Interviewer: The target is the archaeal RNA polymerase subunit Rpo11.
Target sequence: MKVKVVENKTNELKVELDDSTICEALRKELWEDKALVQASYSRKHPIENPILLIQTEGKSAKKALQDAVARLEKKNDEFAKALKAAVK
Starting heavy-chain and light-chain sequences, each numbered sequentially: VH: QVQLQQPGAELVKPGASVKLSCKASGYTFADYMLNWVKQRPGQGLEWIGNIDPFEGNINYNEKFKRKATLTVDTSSSTAYMQLSSLTSDDSAVYYCVRDFLAKDGTLYWGQGTLVTVSA VL: DIVMTQAAPSVSVTPGESVSISCRSSKSLQLGNGNHALYWFLQRPGQSPQLLIYRASNRLSGVPDRFSGSGSGTAFTLRISRVEAEDVGVYYCLQHYRSTFTFGAGTKLELK

This is the structural model for those sequences.
């Protein structure tokens, strides 16, 4: 997994990700944050990496992204625990 | 409850510096930017700047860039503003203000610190 | 930089009647989601400012329904109906677009 910062302002962050699945998961998770103004991604061409745009108000864009990552990590841990219980 | 605790008053001499505190409680400190606002007696409100407690990024009103220095101490959930080279023009009430979020318009004001600059 | 203008430094009103306070910005305050980055505060004598209206037209919980905000783009209005003695103070508009605050100069409401 590679992450490249394309734009880095307090309330506006653009990151290039080399995984479309993770990019979509982050976009969806970001919309759970009350500080979020915009979370979207696009590609210049179909074979290029997506660029995730994050805009916030009242909380920094980096904090919002870090919080989204933390929530995804928690969801992954919860899934792993539930899977173990289900396959017993 | 969200609270921003500021000392009530500071008496300082011309030419000195003062460091004003704003102790935050009742919320996650790193989740909200903090603003500082000046109000001279009988005058309107002036924005001084803000600080992001997560990374320490600061935005200043150009008018105050050489007057004010914003910092935070995340371990104590406290924001600070230092005012330098004080003159009578710096005598005012200074508020710390917790920002609102895009989806939540609530803005919380501290009670303000009255700074009096006198010989 | 955005300039916020409150053209009237004061307004006088008879108790029980209505008053409007105007605010103009040098740039559009419209956000990408149709909201506006415009806020109204009341500062009563000896108190810190109190938020009344956020996003141009949304009344904060606990604020009486006789307060209402309207407007779009660069022109905004705070309307106060059935004015009471407790409404006396200075009304400020505020723009908060992204990371900056800009206040209007304030409009003092006085009773006749």
């Amino acid at each position: 997994m590679k992450v490249k910062v394309v734009e880095n302002k307090t309330n506006e962050l653009k990151v290039e990700l080399d995984d479309s699945t993770i990019c979509e998961a982050l976009r969806k998770e970001l919309w759970e944050d009350k500080a979020l103004v915009q979370a979207s991604y696009s590609r210049k061409h179909p074979i290029e990496n997506p660029i995730l745009l994050i805009q916030t108000e009242g909380k920094s864009a980096k904090k919002a992204l870090q919080d989204a990552v933390a929530r995804l990590e928690k969801k992954n841990d919860e899934f792993a625990k539930a899977l173990k219980a289900a396959v017993k | 409850q969200v609270q921003l605790q500021q000392p009530g008053a500071e008496l300082v001499k011309p030419g000195a510096s003062v460091k004003l505190s704003c102790k935050a409680s009742g919320y996650t400190f790193a989740d909200y930017m903090l603003n500082w606002v000046k109000q001279r007696p009988g005058q309107g409100l002036e924005w001084i700047g803000n600080i992001d407690p997560f990374e320490g990024n600061i935005n200043y009103n150009e008018k105050f860039k050489r007057k004010a220095t914003l910092t935070v101490d995340t371990s104590s959930s406290t924001a600070y503003m230092q005012l330098s080279s004080l003159t009578s023009d710096d005598s005012a009430v200074y508020y710390c203000v917790r920002d609102f979020l895009a989806k939540d318009g609530t803005l919380y004001w501290g009670q303000g610190t009255l700074v009096t600059v006198s010989a | 930089d955005i300039v916020m203008t409150q053209a009237a430094p004061s307004v006088s009103v008879t108790p029980g009647e209505s008053v409007s306070i105007s605010c103009r910005s040098s740039k559009s305050l419209q956000l990408g989601n149709g909201n506006h980055a415009l806020y109204w505060f009341l500062q009563r004598p000896g108190q810190s400012p109190q938020l009344l209206i956020y996003r141009a037209s949304n009344r904060l919980s606990g604020v009486p329904d006789r307060f209402s905000g309207s407007g779009s783009g660069t022109a905004f209005t705070l309307r106060i109906s059935r004015v009471e003695a407790e409404d006396v103070g200075v009304y400020y508009c505020l723009q908060h677009y992204r990371s900056t605050f800009t206040f209007g100069a304030g409009t003092k409401l006085e009773l006749k």

Designer: Structures and outcomes here are all computed, not measured: each verdict on affinity rests on a model's estimate of the interface.

Interviewer: The first variant carries heavy-chain Asp31Glu/Asp99Glu/Lys103Arg. How does it fare?

Designer: It is expected to reduce affinity, so the starting design remains the baseline. In CDR-H1, Asp31 forms salt bridges with target Lys59 and Lys63. Glu31 still touches Lys59 but forms neither salt bridge, and it stays near the negative charge of target Asp67. In CDR-H3, Glu99 keeps Asp99's contact with target Gly58, while Arg103 keeps Lys103's hydrogen bonds to the backbone of target Trp31 and Asp33 and adds one to Leu36. The lost salt bridges are the likeliest reason, though the three replacements are not separated.

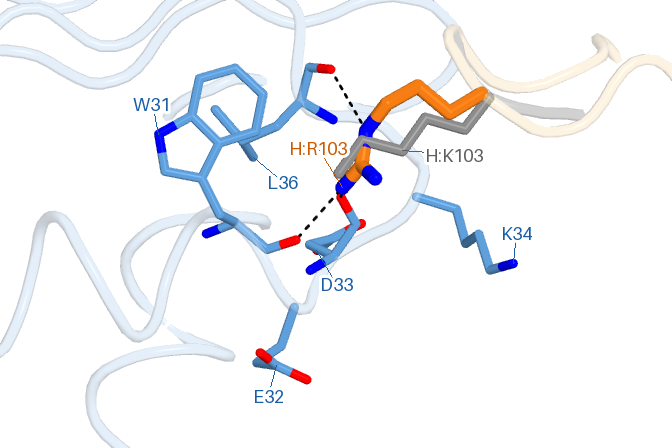
Heavy-chain Lys103Arg beside target Trp31, Asp33, Lys34 and Leu36, with the old side chain gray, the new one orange and the target's residues blue. These views use one predicted model apiece and draw its polar contacts as dashes; the discussion ignores those that don't recur across predictions.

Interviewer: Next comes heavy-chain Ala102Leu with light-chain His36Ser. What happens?

Designer: This variant is predicted to reduce affinity sharply, and neither replacement is kept. Ala102, in CDR-H3, pairs backbone to backbone with target Lys34 and Glu57 and rests against Ala35. Leu102 reaches Val37 as well, yet the pairing with Glu57 disappears. Leucine's extra bulk may disturb that close backbone arrangement. In CDR-L1, residue 36 has no steady target contact before or after, so its share is unclear.

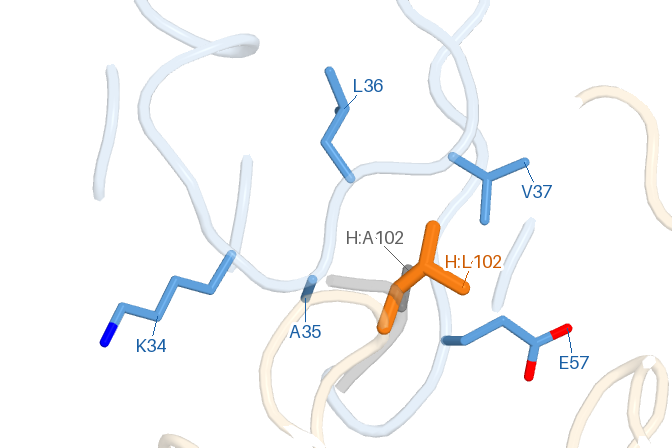
Heavy-chain Ala102Leu near target Lys34, Ala35, Val37 and Glu57.

Interviewer: What about heavy-chain Glu55Leu/Phe100Met/Leu101Val?

Designer: A large drop in affinity is expected, and the baseline stands. Glu55, in CDR-H2, has a salt bridge with target Lys62. In CDR-H3, Phe100 sits against target Glu57, and Leu101 covers Lys34, Ala35 and Gly58. The model finds no reliable placement for the variant, so there are no new contacts to compare. One plausible cause is that Leu55 has no charge to offer Lys62, but the blame cannot be divided among the three.

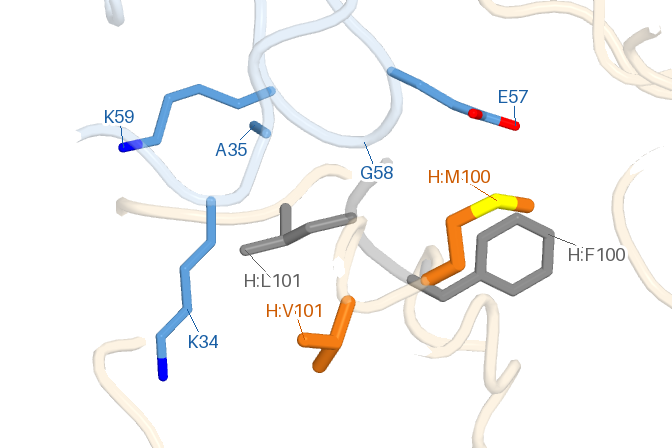
Heavy-chain Leu101Val and Phe100Met near target Lys34, Ala35, Glu57 and Gly58.

Interviewer: Now heavy-chain Ala30Glu/Met33Leu, both in CDR-H1. Does the pair help or hurt?

Designer: It is predicted to enhance affinity, and both replacements enter the new baseline. Leu33 keeps what Met33 had: contact with target Thr10 and Gly58, plus a backbone pairing with Gly58. Glu30 touches target Lys63 only lightly, less than Ala30 did. The gains lie elsewhere: heavy-chain Asn59 now hydrogen-bonds to target Thr10, heavy-chain Asp52 sits against Ser60, and light-chain Arg98 against Asn11. Those added contacts may explain the improvement, but which replacement brings them is unknown.

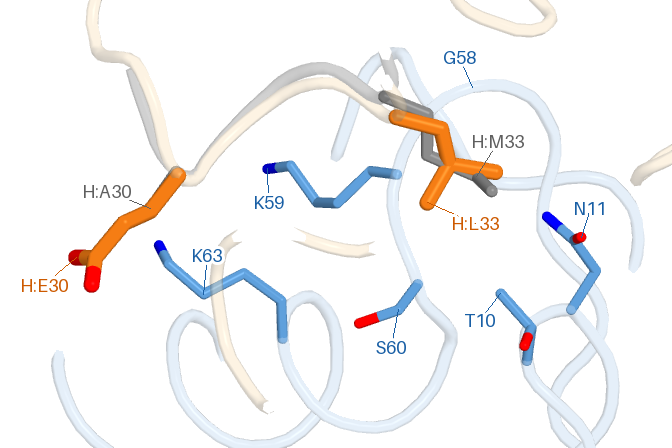
Heavy-chain Met33Leu and Ala30Glu near target Thr10, Gly58 and Lys63.

Interviewer: On that baseline, the next variant has heavy-chain Ala102Leu/Lys103Arg. What is the verdict?

Designer: It is expected to reduce affinity and is set aside. Leu102 again loses the backbone pairing with target Glu57, though its side chain touches Glu57 and Val37. Arg103 keeps Lys103's contacts with target Trp31 and Lys34 and adds a hydrogen bond to the backbone of Asp33. That gain does not rescue the pair, which suggests that the bulk at position 102 is the problem.

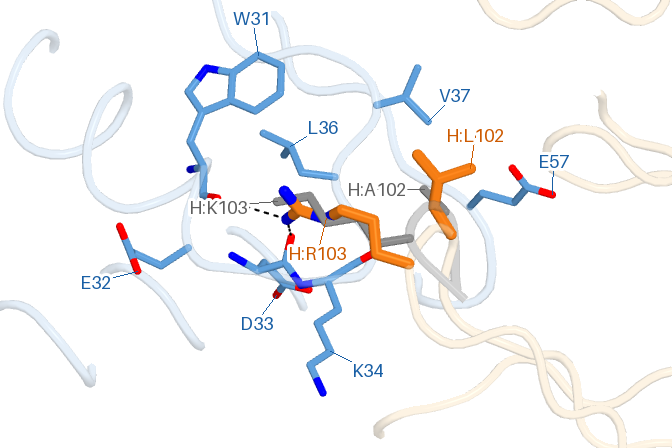
Heavy-chain Lys103Arg and Ala102Leu near target Trp31, Asp33, Lys34, Val37 and Glu57.

Interviewer: And heavy-chain Tyr32His/Ala102Leu?

Designer: Affinity is again predicted to fall, and the baseline is unchanged. Residue 32, in CDR-H1, only grazes target Gly58 as either tyrosine or histidine. Leu102 gains contact with target Val37 but loses both backbone pairings, to Lys34 and Glu57. Heavy-chain Lys103 also lets go of the backbone of Trp31. Contact with one hydrophobic residue probably does not repay those lost hydrogen bonds.

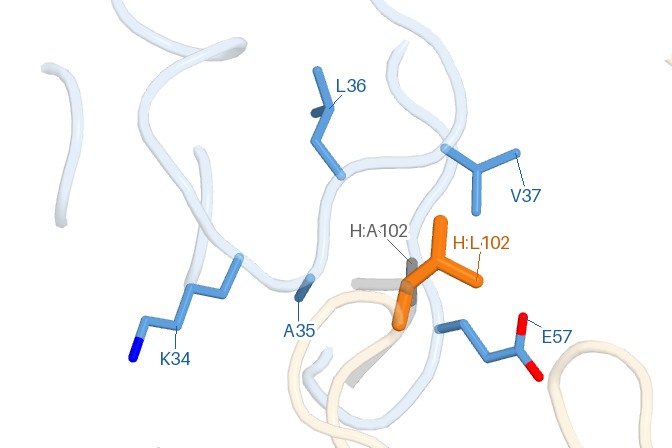
Heavy-chain Ala102Leu near target Lys34, Ala35, Val37 and Glu57.

Interviewer: Let's turn to heavy-chain Asn57Gln with light-chain Arg98His.

Designer: The model expects affinity to stay about the same, so the baseline is kept without them. In CDR-H2, Gln57 retains Asn57's hydrogen bond to target Thr10 and adds one to Lys62. In CDR-L3, Arg98 has a salt bridge with target Glu12, a hydrogen bond to Gln55 and contact with Asn11; His98 leaves only faint touches. Light-chain Tyr39 gains a hydrogen bond to Glu57. Gains and losses may simply cancel.

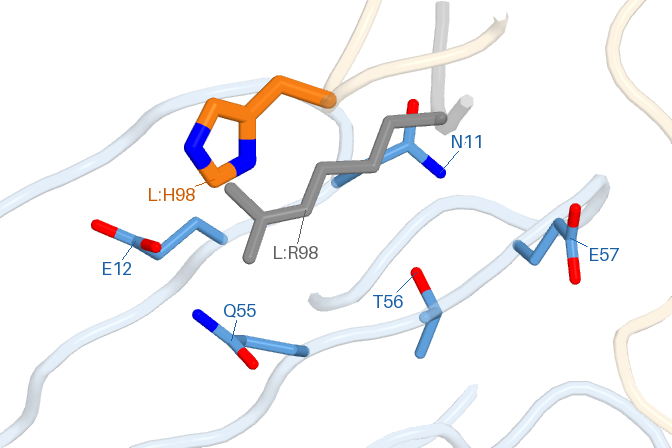
Light-chain Arg98His near target Asn11, Glu12 and Gln55.

Interviewer: The following variant combines heavy-chain Ala102Leu with light-chain Asn35Asp/Ala56Gly. Where does it land?

Designer: Below the baseline: it is expected to reduce affinity, and nothing carries forward. Leu102 keeps the backbone pairing with target Lys34 but loses the one with Glu57 and the contact with Ala35. Light-chain residues 35 in CDR-L1 and 56 in CDR-L2 have no steady target contact in either form. The visible losses therefore centre on CDR-H3, where leucine again seems too large.

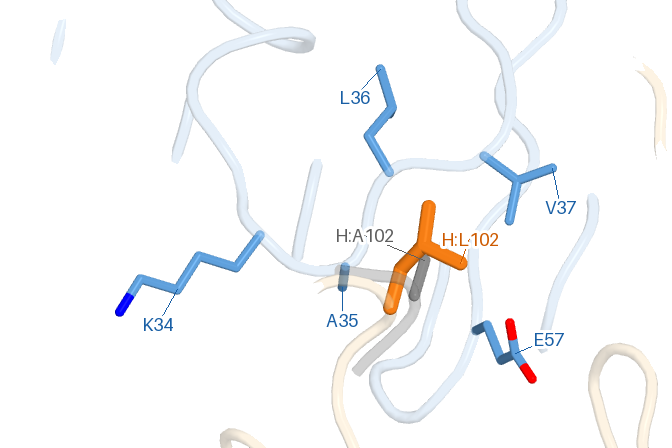
Heavy-chain Ala102Leu near target Lys34, Ala35 and Glu57.

Interviewer: How about heavy-chain Asp31Tyr/Phe100Asn/Leu101Arg?

Designer: Affinity is predicted to drop steeply, and all three are dropped. In the baseline, Asp31 has a salt bridge with target Lys63, Phe100 touches Glu57, and Leu101 lies over Lys34, Ala35 and Gly58. The variant has no dependable modelled position, so its own contacts cannot be read. Arg101 would bring positive charge toward Lys34, which is a likely source of repulsion, but the effect of each replacement remains unseparated.

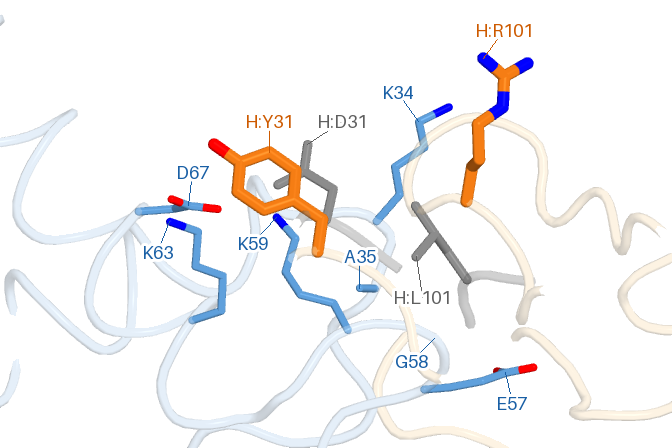
Heavy-chain Asp31Tyr and Leu101Arg near target Lys34, Ala35, Gly58, Lys59 and Lys63.

Interviewer: Next is light-chain Arg55Tyr/Arg98Gln/Ser99His.

Designer: This one is expected to reduce affinity, leaving the baseline in place. In CDR-L2, Arg55 has a salt bridge with target Glu57; Tyr55 manages a hydrogen bond instead. In CDR-L3, Gln98 loses Arg98's links to Glu12 and Gln55, and His99 trades Ser99's hydrogen bond to Asn11 for simple contact. Losing the positive charge that faces Glu57 may matter most, though the three changes come together.

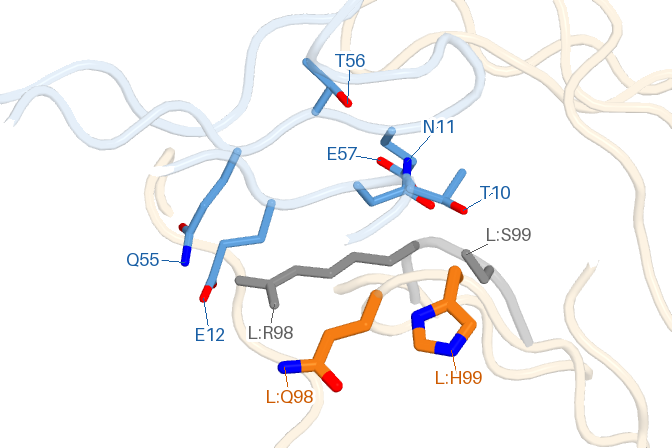
Light-chain Arg98Gln and Ser99His near target Thr10, Asn11, Glu12 and Gln55.

Interviewer: Then heavy-chain Glu55Asp/Phe100Gly/Lys103Arg. What does the model say?

Designer: It predicts enhanced affinity, and all three replacements join the baseline. Asp55 preserves the salt bridge with target Lys62 on a shorter side chain. Gly100 gives up most of Phe100's contact with Glu57. Arg103 keeps the hydrogen bond to the backbone of Trp31 and adds one to that of Asp33. The extra bond may contribute, but two contacts elsewhere are lost, so the contacts do not fully account for the gain or show which replacement drives it.

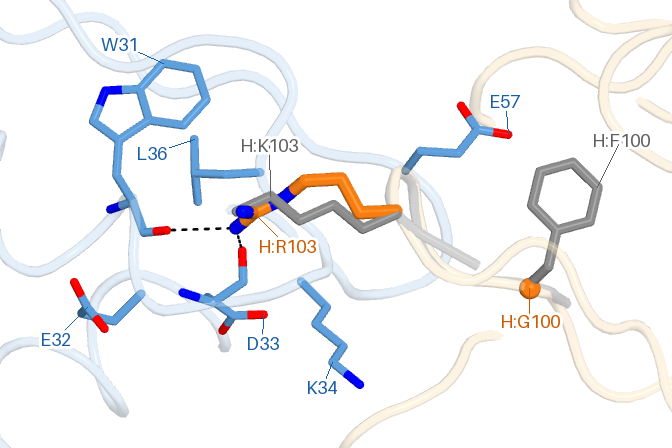
Heavy-chain Lys103Arg and Phe100Gly near target Trp31, Asp33, Lys34 and Glu57.

Interviewer: With arginine now at position 103, what do heavy-chain Asn57Gln/Arg103Tyr do?

Designer: They are predicted to reduce affinity strongly, and the baseline holds. Arg103 bonds to the backbone of target Trp31 and Asp33 and lies along Lys34. The variant's pose is too uncertain to show what Tyr103 or Gln57 does. Since Asn57Gln appears earlier in a variant with roughly unchanged affinity, Tyr103 is the likelier culprit, perhaps because it lacks arginine's long, charged side chain.

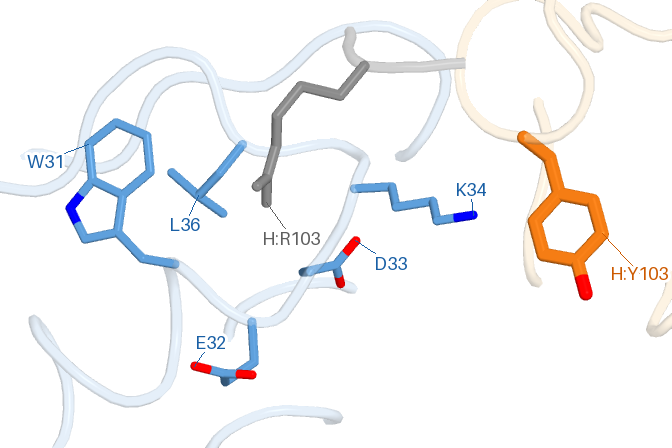
Heavy-chain Arg103Tyr, laid onto the earlier design's pose, near target Trp31, Asp33 and Lys34.

Interviewer: Two CDR-H2 positions change next: heavy-chain Asp52Thr/Asn59Tyr.

Designer: The pair is expected to reduce affinity, and neither is retained. Asp52 hydrogen-bonds to target Ser60 and Asn59 to Thr10. Thr52 only brushes those two target residues, and Tyr59 has no steady contact. Heavy-chain Leu33 gains contact with Lys59, but that probably does not replace two lost hydrogen bonds.

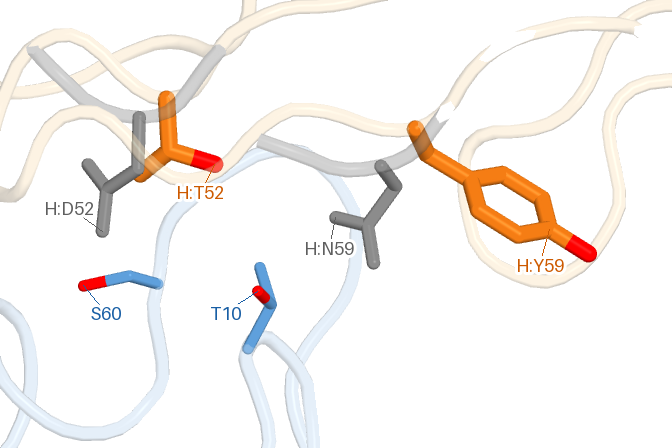
Heavy-chain Asp52Thr and Asn59Tyr near target Thr10 and Ser60.

Interviewer: And heavy-chain Ala102Leu/Leu107Ile with light-chain Ser99Leu?

Designer: Affinity is predicted to fall, so the baseline carries on unchanged. This time Leu102 keeps the backbone pairing with target Glu57 but loses the one with Lys34. Light-chain Leu99 touches Thr10 and Asn11, yet Ser99's hydrogen bonds to Asn11 are gone. Heavy-chain residue 107 has no steady target contact either way. Lost hydrogen bonds in both chains may explain the result, without showing which matters more.

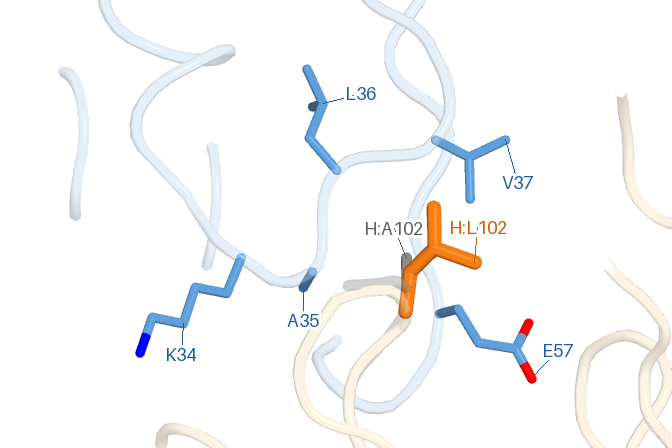
Heavy-chain Ala102Leu near target Lys34, Ala35, Val37 and Glu57.

Interviewer: What follows from heavy-chain Gly105Pro with light-chain His96Lys?

Designer: Enhanced affinity is expected, and both replacements are adopted. In CDR-L3, His96 hydrogen-bonds to target Glu57, whereas Lys96 forms a salt bridge with it. Light-chain Leu31 and Asn33 also settle against Val37, and the backbone of light-chain Gly32 bonds to Gln55. Arg98 loses some contacts. Pairing opposite charges at Glu57 is a reasonable explanation, but Pro105, in CDR-H3 with no steady target contact, could still contribute.

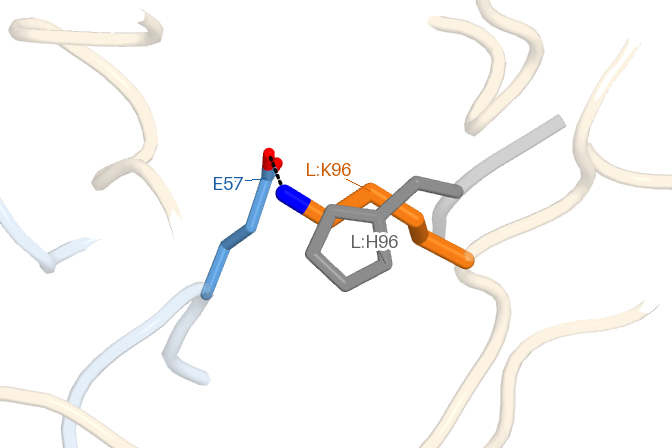
Light-chain His96Lys beside target Glu57.

Interviewer: Which design stands as the overall best?

Designer: That last variant does, and it is predicted to enhance affinity greatly over the starting design. It combines heavy-chain Ala30Glu/Met33Leu/Glu55Asp/Phe100Gly/Lys103Arg/Gly105Pro with light-chain His96Lys.
Best design: VH: QVQLQQPGAELVKPGASVKLSCKASGYTFEDYLLNWVKQRPGQGLEWIGNIDPFDGNINYNEKFKRKATLTVDTSSSTAYMQLSSLTSDDSAVYYCVRDGLARDPTLYWGQGTLVTVSA VL: DIVMTQAAPSVSVTPGESVSISCRSSKSLQLGNGNHALYWFLQRPGQSPQLLIYRASNRLSGVPDRFSGSGSGTAFTLRISRVEAEDVGVYYCLQKYRSTFTFGAGTKLELK

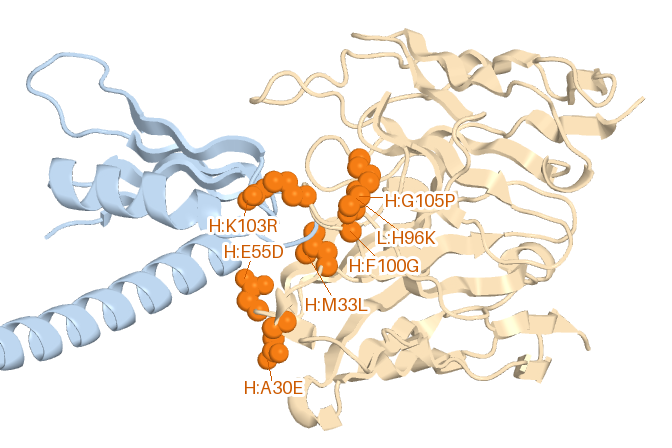
The whole complex, with the target pale blue, the antibody pale orange and the side chains that differ from the start shown as orange spheres.

Interviewer: So what does this target want from a binder?

Designer: The predictions favor negative charge facing target Lys59, Lys62 and Lys63. Heavy-chain Asp31 serves there, and position 55 works as glutamate or aspartate; variants with Glu31, Tyr31 or Leu55 all fare worse, though always alongside other changes. Target Glu57 calls for the opposite charge, which light-chain Lys96 supplies.

In CDR-H3, the predictions favor a small residue at 102. Alanine pairs with the backbone of Lys34 and Glu57, and every variant with leucine there falls, whatever accompanies it. Position 103 suits a long, positively charged side chain that reaches the backbone of Trp31 and Asp33. Arginine appears in both better and worse variants, so its advantage over lysine is unsettled, while tyrosine looks risky. Leu101 is best left alone, since the variants with valine or arginine both drop sharply. Glycine at 100 is tolerated, at least in its one combination.

Around Thr10, Asn11 and Ser60, small polar side chains are favored: heavy-chain Asp52 and Asn59, and light-chain Ser99. Heavy-chain Leu33 fits between Thr10 and Gly58. The things to avoid are extra bulk at 102, uncharged replacements opposite the lysines, and positive charge pushed toward Lys34 from position 101. Because the replacements always come in groups, these remain leanings, not isolated effects.